Nanobody mutations at the surface of a Microbacterium siderophore-interacting protein

An aspartate on a helix, flanked by a phenylalanine and a leucine, sets a negative charge beside a greasy patch on the target, a siderophore-interacting protein from Microbacterium. All structures here are computer models, and every effect on binding is predicted from them rather than measured.

Target sequence: MSRPSGGSWLHRSARGAVSGSAGHGRAVGELAAAARAGDAAGVAQLLRPGVMLTVDGGGVVAAPDVAVEGVMPVASFLVDLLTQPRAAVRVESVNGVPGIVVCRDGRVVGVLSVRVRGRRILEAWLVANPDKLTRWTC

Starting nanobody: QVQLQESGGGLVQAGGSLRLSCAGSGRTSSLRIMAWFRQAPGKEREFVSSIISRSGVTVYRDSVKGRFTIARDNAANAVYLQMNSLKPEDTAVYYCAASEFLGGYSYWGQGTQVTVSS

The predicted pose of the binder on its target:
């Protein structure tokens, strides 16, 4: 699904290496794999100290100013997110760089973007607001 | 498949405390997140706090951080919100919410009124 009618999003396959550095795509791919396996320690190795995860669930699900701080809290959240029952996880182009799209029952329930510094994730952003997900497709 | 029932609201003077409770019934073992939201008259509903069942990770809206504490009783499938140092701007209907999935809330309670007088 593209963003609003004036724009189209170019999607990359799960390998995602075209947008940004190859290190970004590898970090995202490794994140998805470790989290799907339930490996919180493996996810933690991909995160920088002081990592922040911001969740945009909208007025219905969560306020935009909600953040999860720290290596283990963020790692645990990402494992919980990606191991949900009936969830399908894909690495896709999100705003021109590799990110993670979470689908459940044929619908997008979350889109995760990350910022990578020195092969590790410093910041993550989850869009889970249903109003902002209508243009994404599984 | 899940019903949520809030209790513990009421009238309290500024600087006081209240403890809200939310009891879940039905297929509660599958819940992965429980949260509190609030809505003041004429305003949009806003997030207050959440707790993730598996990891115990808690999240707070900045304006309540340090004053409110969320805790979960996994055996009872209940969540609590301890509200200390209450201010008039905390006046709202407080809603319990829950989901089997992160990033969204499927179940909502009816709400409990909290009124903080100056």
């Amino acid at each position: 699904m593209s963003r609003p009618s004036g724009g189209s999003w170019l999607h990359r396959s799960a390998r995602g290496a075209v947008s940004g550095s190859a290190g970004h795509g590898r970090a995202v791919g490794e994140l998805a794999a470790a989290a799907r396996a339930g490996d919180a320690a493996g996810v933690a190795q991909l995160l920088r100290p002081g990592v922040m995860l911001t969740v945009d669930g909208g007025g219905v699900v969560a306020a935009p100013d909600v953040a999860v701080e720290g290596v283990m809290p963020v790692a645990s959240f990402l494992v919980d997110l990606l191991t949900q029952p009936r969830a399908a996880v894909r690495v896709e182009s999100v705003n021109g760089v590799p990110g993670i799209v979470v689908c459940r029952d044929g619908r997008v329930v979350g889109v995760l973007s990350v910022r990578v510094r020195g092969r590790r994730i410093l910041e993550a952003w989850l869009v889970a607001n249903p109003d902002k997900l209508t243009r994404w497709t599984c | 498949q899940v019903q949520l029932q809030e209790s513990g609201g009421g009238l309290v003077q500024a600087g006081g405390s209240l403890r809200l409770s939310c009891a879940g019934s039905g297929r509660t073992s599958s819940l992965r997140i429980m949260a509190w939201f609030r809505q003041a008259p004429g305003k949009e509903r806003e997030f207050v706090s959440s707790i993730i069942s598996r990891s115990g990770v808690t999240v707070y809206r900045d304006s309540v951080k340090g004053r409110f504490t969320i805790a979960r009783d996994n055996a009872a499938n209940a969540v609590y919100l301890q509200m200390n140092s209450l201010k008039p701007e905390d006046t709202a209907v407080y809603y319990c919410a829950a989901s089997e999935f992160l990033g969204g809330y499927s179940y909502w309670g009816q709400g409990t009124q909290v009124t903080v007088s100056s």

Numbering is sequential along each chain and follows no antibody scheme. Of the binder's three variable loops, CDR1 initially pairs Arg32 with that aspartate, Asp80. CDR2 lies along the same helix, CDR3 reaches target Leu81, Gln84 and Arg104, and the framework covers target Val66. Each candidate is made from the parent sequence, the best design so far, and compared with it.

The first candidate, p.Gly103Glu in CDR3, is expected to make little difference. Glycine only grazes target Val61 and Ala128, whereas glutamate forms salt bridges with target Arg104 and Arg107 and rests against Val109. The cost of stripping water from these charges may offset their attraction. The parent sequence keeps glycine.

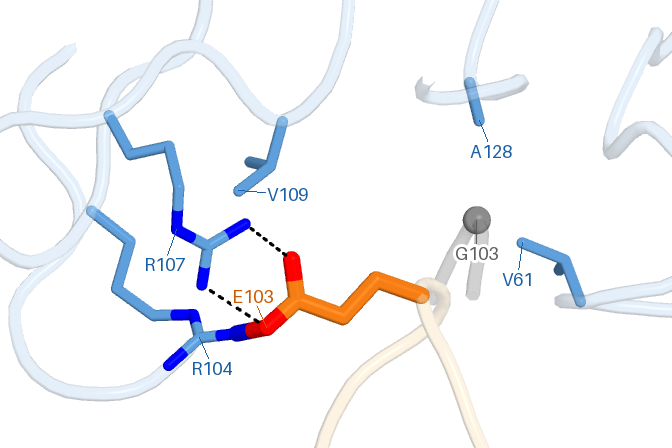
Binder p.Gly103Glu, with the old residue gray, the new one orange, and target residues including Arg104, Arg107 and Val109 blue. Each close-up shows one of several predicted models, with close polar atoms joined by dashes; some don't hold up in repeat predictions, and the text doesn't count them.

Next door, p.Leu102Ile is expected to help. Both isomers contact target Leu81 and make a backbone hydrogen bond to Gln84, but isoleucine also packs against Asp80 and Gln84. The binder shifts, bringing its Phe101 onto target Val109. Isoleucine branches closer to the backbone, which may shape the loop to suit this surface. The mutation is carried forward.

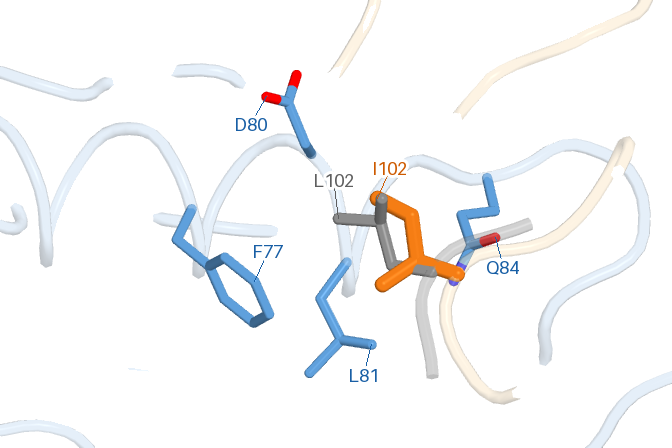
Binder p.Leu102Ile beside target Phe77, Asp80, Leu81 and Gln84.

The CDR3 mutation p.Phe101Leu is expected to hurt. Leucine keeps the ring's contacts with target Gln84 and Arg104 but misses Val109. Binder Ile102 also loses its packing on target Gln84, although binder Tyr105 gains target Val60. A broad aromatic ring probably fills this space better.

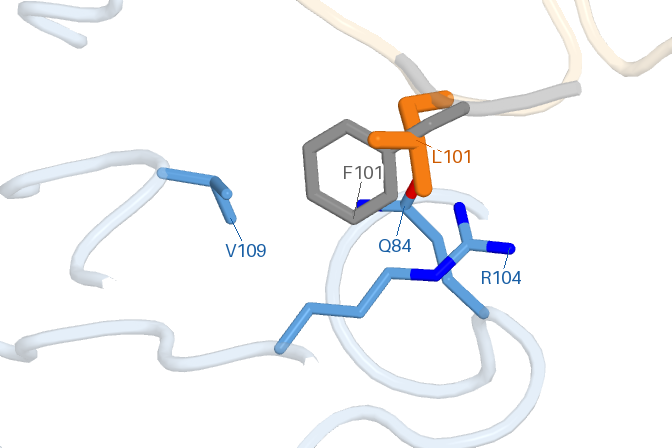
Binder p.Phe101Leu with target Gln84, Arg104 and Val109.

Changing CDR1 and CDR3 together, p.Arg32Phe + p.Phe101Ile is expected to hurt. Binder residue 32 trades target Pro85 for Asp80, Leu81 and Gln84, while Ile101 retains only target Arg104. The binder moves, and its Lys65 loses a salt bridge to target Glu69 as its Arg54 gains one to Asp80. Losing the ring at 101 plausibly contributes, but the two effects cannot be separated.

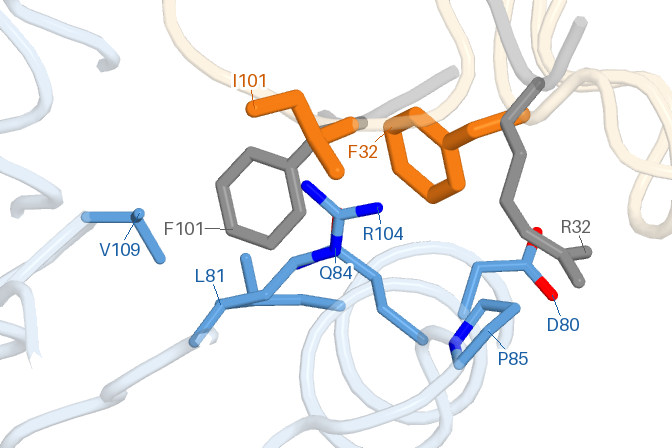
Binder p.Arg32Phe + p.Phe101Ile among target Asp80, Gln84, Pro85 and Arg104.

The pair p.Ser55Tyr + p.Gly103Asp, in CDR2 and CDR3, is expected to hurt. Binder Ser55 hydrogen-bonds to target Asp80 in the parent sequence, whereas the bulky tyrosine leans on target Ser76. Asp103 pairs with target Arg104 and Arg107, but the binder repositions and its framework loses contact with target Gly59 and Val66. New salt bridges alone do not ensure a better prediction.

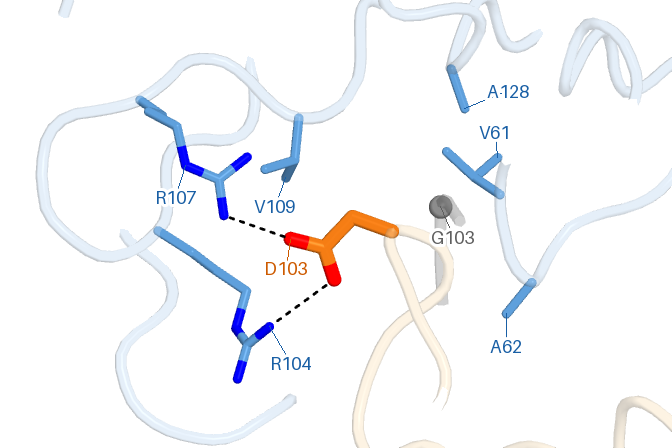
Binder p.Gly103Asp near target Arg104, Arg107 and Val109.

In the same two loops, p.Ile52Leu + p.Gly104Ser is expected to help. Leucine covers target Phe77 and Asp80 as isoleucine does, and nearby binder Ser55 adds a backbone hydrogen bond to Asp80. Binder Gly104 skims target Gly58, while serine has no lasting partner. Better seating of CDR2 or a less flexible CDR3 could be responsible. Both mutations enter the parent sequence.

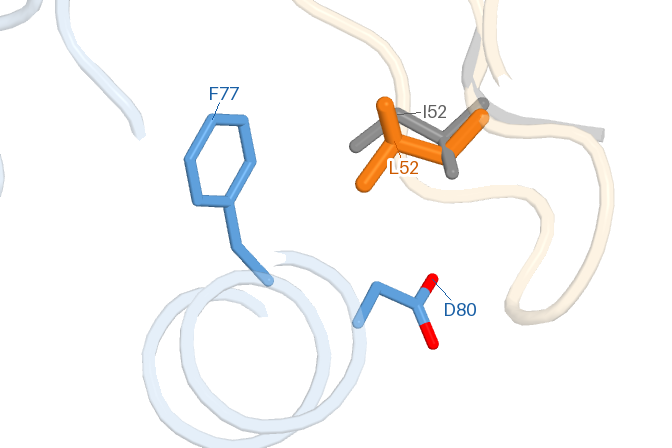
Binder p.Ile52Leu against target Phe77 and Asp80.

Within CDR2, p.Leu52Ile + p.Arg54Lys is expected to hurt considerably. Isoleucine still meets target Phe77 and Asp80, and lysine, like arginine, only brushes target Asp80 and Thr83. Such similar contacts leave the large effect unexplained.

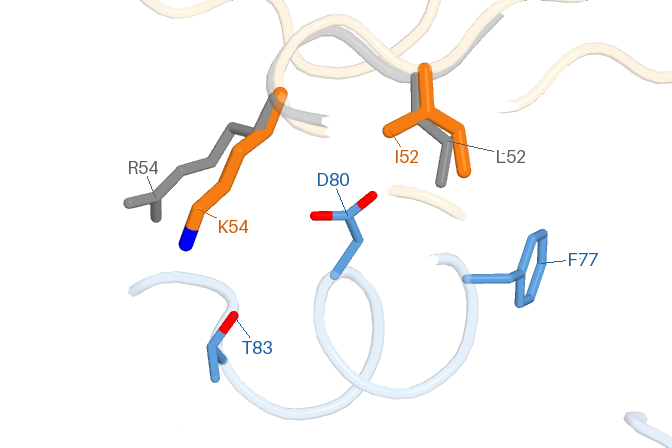
Binder p.Leu52Ile + p.Arg54Lys with target Phe77, Asp80 and Thr83.

The CDR3 reversion p.Ile102Leu is expected to hurt badly. Leucine keeps isoleucine's partners and even adds target Phe77, but binder Phe101 leaves target Val109 and binder Phe37 leaves target Gly59. The shape of residue 102 may matter through how it positions the rest of the binder.

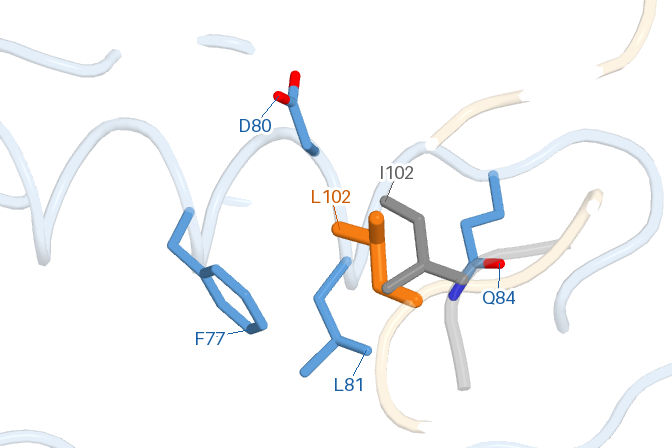
Binder p.Ile102Leu beside target Phe77, Asp80, Leu81 and Gln84.

On its own, p.Arg54Tyr in CDR2 is expected to hurt. Arginine lies at the fringe of target Asp80 and Thr83, and tyrosine only grazes Asp80. A positive charge near that aspartate may be useful without a direct salt bridge, although the earlier candidate with lysine shows that keeping the charge is no guarantee.

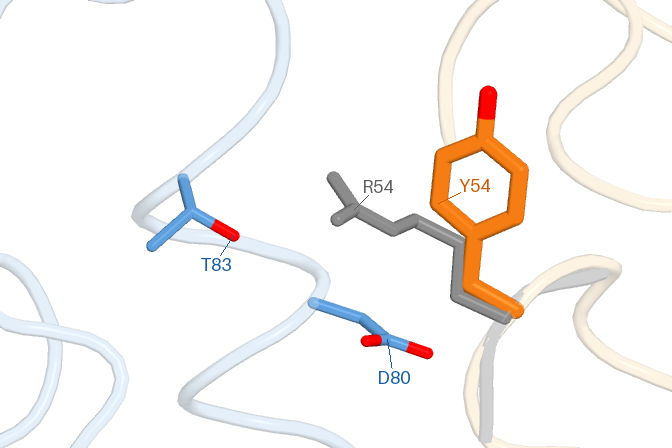
Binder p.Arg54Tyr near target Asp80 and Thr83.

The combination p.Leu52Val + p.Arg54Asn is expected to hurt greatly. The shorter valine still reaches target Phe77 and Asp80, and asparagine stays marginal to Asp80, while binder Phe37 loses target Gly59. Reduced hydrophobic bulk in CDR2, the missing charge, or both could account for the result.

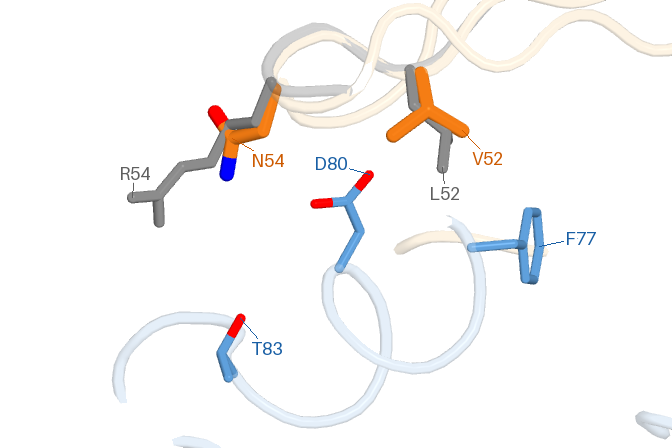
Binder p.Leu52Val + p.Arg54Asn with target Phe77, Asp80 and Thr83.

In CDR3, p.Phe101Thr + p.Tyr105Leu is expected to hurt. Phe101 now spans target Gln84, Ala87, Arg104 and Val109, of which the small threonine retains only Arg104. Tyr105 lies against target Gly58 and Gly59 and hydrogen-bonds to the Gly58 backbone, whereas leucine finds no stable contact. Glycines leave the backbone exposed, which plausibly suits a flat ring with a hydroxyl.

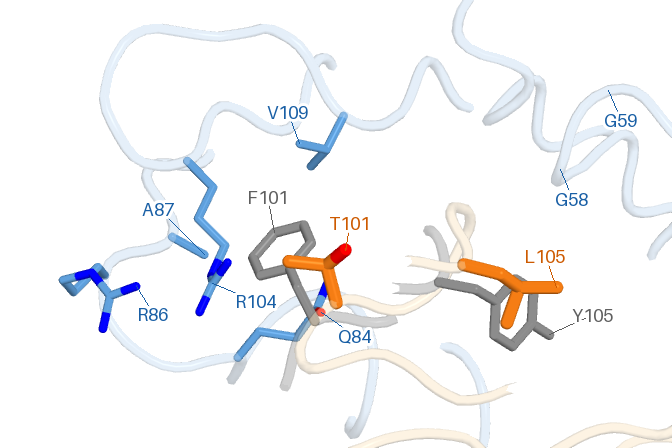
Binder p.Phe101Thr + p.Tyr105Leu among target Gly58, Gly59, Gln84, Arg104 and Val109.

The candidate p.Ser55Arg + p.Phe101Met is expected to hurt severely. It removes both the hydroxyl facing target Asp80 and the ring lying on target Arg104. The model cannot place this binder reliably, so there are no new contacts to interpret.

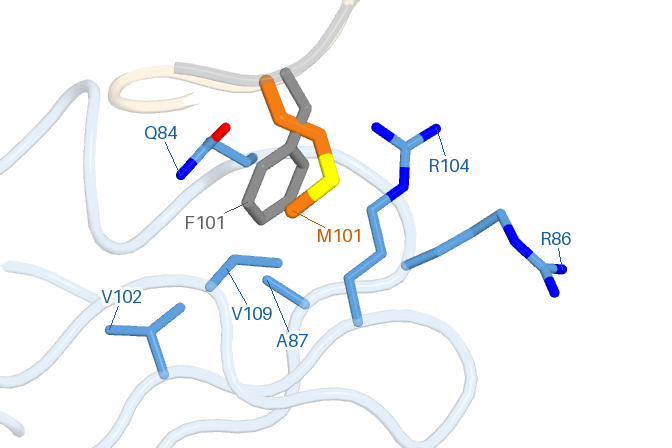
Binder p.Phe101Met with target Gln84, Arg86, Arg104 and Val109.

Together, the CDR3 mutations p.Ile102Leu + p.Tyr105Pro are expected to hurt substantially. In a shifted complex, leucine keeps target Leu81 and the backbone bond to Gln84 but exchanges packing on Asp80 and Gln84 for Phe77. Proline gives up tyrosine's hold on target Gly58 and Gly59 and scarcely reaches Val60. Its constrained backbone may also distort the loop.

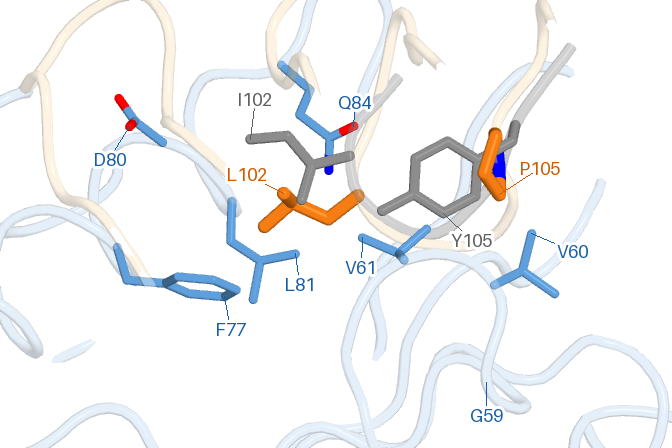
Binder p.Ile102Leu + p.Tyr105Pro near target Gly59, Val60, Phe77, Leu81 and Gln84.

Tried on the current parent sequence, p.Gly103Glu is expected to help. Where glycine hardly meets the target, glutamate forms a salt bridge with target Arg104, packs against Val109 and hydrogen-bonds to Gln84. Binder Phe47, Ile102 and Tyr105 gain target Ala62, Phe77 and Val61, respectively, while binder Phe101 loses target Val109 and Phe37 loses Gly59. Glutamate's bond to Gln84 is absent in the first candidate, suggesting that the intervening mutations place it better. Glu103 is carried forward.

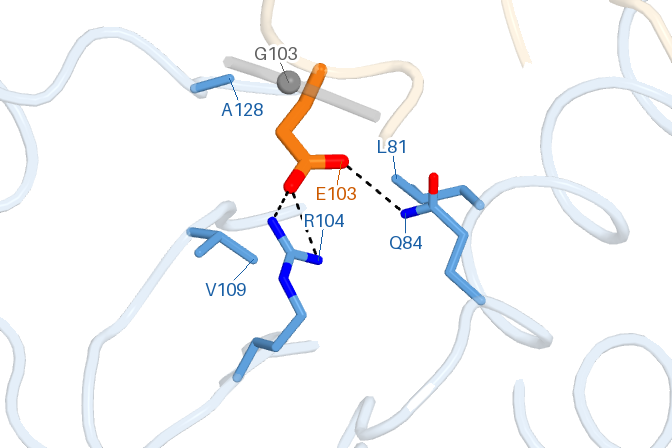
Binder p.Gly103Glu among target Leu81, Gln84, Arg104 and Val109.

Near the start of CDR3, p.Ser99Ile is expected to hurt sharply. Serine has no persistent target contact, and the mutant yields no trustworthy bound arrangement. Contacts cannot explain this, though a bulky branched side chain might disturb the base of the loop.

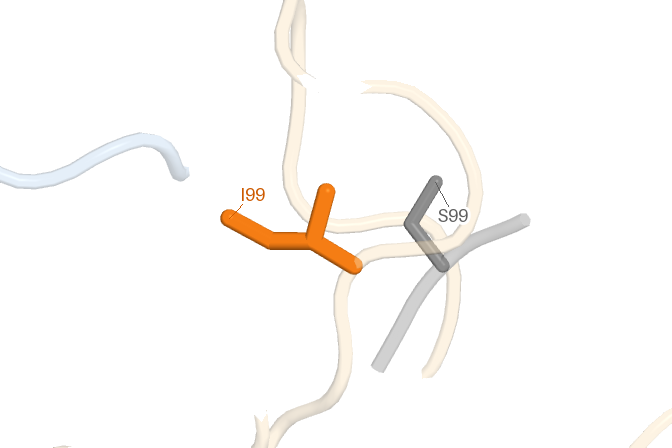
Binder p.Ser99Ile, with no target residue close enough to draw.

With Glu103 in place, p.Ile102Leu is expected to hurt heavily. Leucine keeps target Leu81 but abandons Phe77, Asp80 and Gln84 for Val109 and Leu126, losing the backbone hydrogen bond. As the binder moves, its Glu100 pairs with target Arg86 and Arg104, while its framework salt bridges to target Asp65 and Glu69 break. Isoleucine again appears to help set the binder's position.

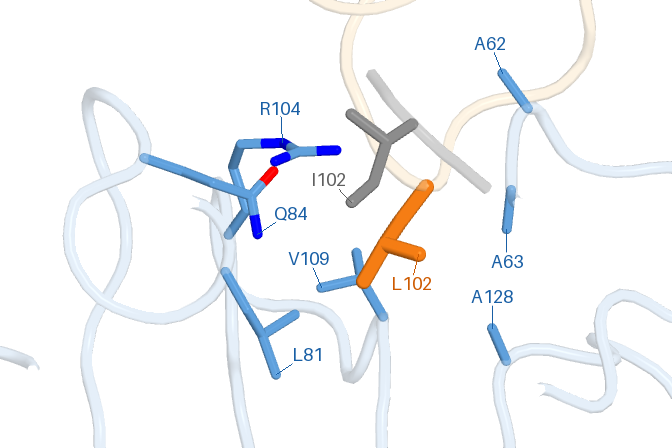
Binder p.Ile102Leu, with the old binder laid onto the new pose, near target Leu81, Gln84, Arg104 and Val109.

The CDR2 mutation p.Val57Gln is expected to hurt a great deal. Both side chains touch target Pro73 and Ser76, but binder Ser55 loses its bond to target Asp80, and framework contacts with target Ala62 and Asp65 disappear. A compact, nonpolar valine probably sits against proline more easily than a long, polar glutamine.

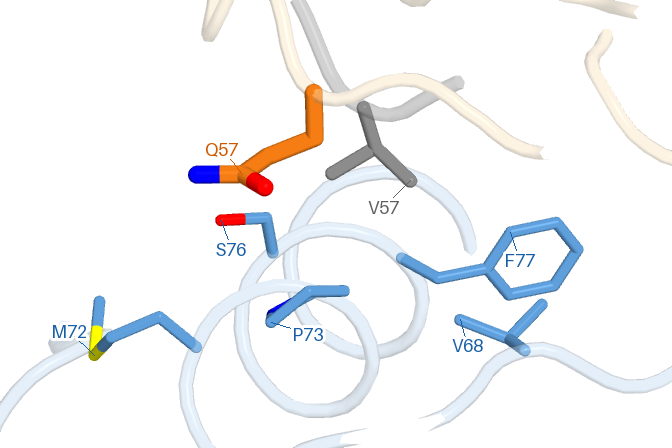
Binder p.Val57Gln beside target Met72, Pro73, Ser76 and Phe77.

In the same loop, p.Ser55Val is expected to hurt strongly. Valine has no hydroxyl to offer target Asp80 and settles against Ser76. The binder shifts, pulling its Phe47 off target Ala62 and Val66 and its Arg61 away from target Asp65. This single change supports the inference that a small hydrogen-bond donor helps anchor CDR2.

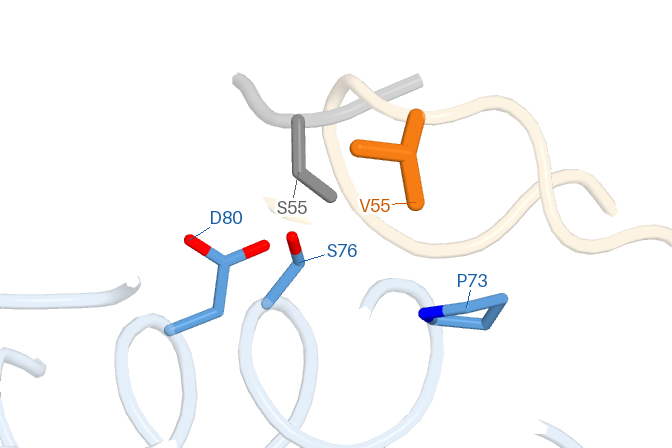
Binder p.Ser55Val with target Pro73, Ser76 and Asp80.

The best design overall carries p.Ile52Leu + p.Leu102Ile + p.Gly103Glu + p.Gly104Ser. It is predicted to bind far better than the starting nanobody, and its interface is modelled with confidence.

Final sequence: QVQLQESGGGLVQAGGSLRLSCAGSGRTSSLRIMAWFRQAPGKEREFVSSILSRSGVTVYRDSVKGRFTIARDNAANAVYLQMNSLKPEDTAVYYCAASEFIESYSYWGQGTQVTVSS

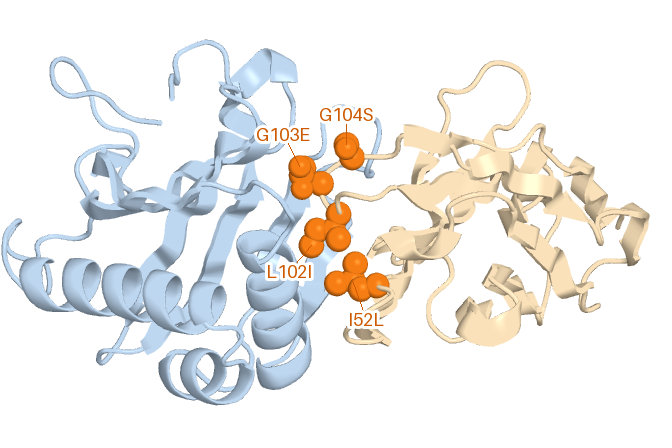
The whole final complex, with the target pale blue, the binder pale orange and the side chains that differ from the start as orange spheres.

The predictions favor a CDR3 with isoleucine at 102, packed against target Phe77, Asp80, Leu81 and Gln84 and making a backbone hydrogen bond to Gln84. Beside it they favor an aromatic Phe101 on target Arg104 and, once the other mutations are present, Glu103 linking target Gln84 and Arg104. Binder Tyr105 covers target Val60 and Val61, although its contribution is never isolated.

Along the target helix, the predictions favor a small hydroxyl at binder position 55 for Asp80, a compact hydrophobic residue at 57 for Pro73, and arginine at 54. Binder Leu52, on target Phe77, is supported together with Ser104. The framework completes the modelled interface, with Phe37, Phe47 and Val59 on the target's Val60 to Val66 stretch, and Arg61 and Lys65 paired with target Asp65 and Glu69. The predictions argue against leucine at binder position 102, tyrosine at 54, valine at 55, glutamine at 57, isoleucine at 99 and loss of the ring at 101, even when such a change brings new contacts.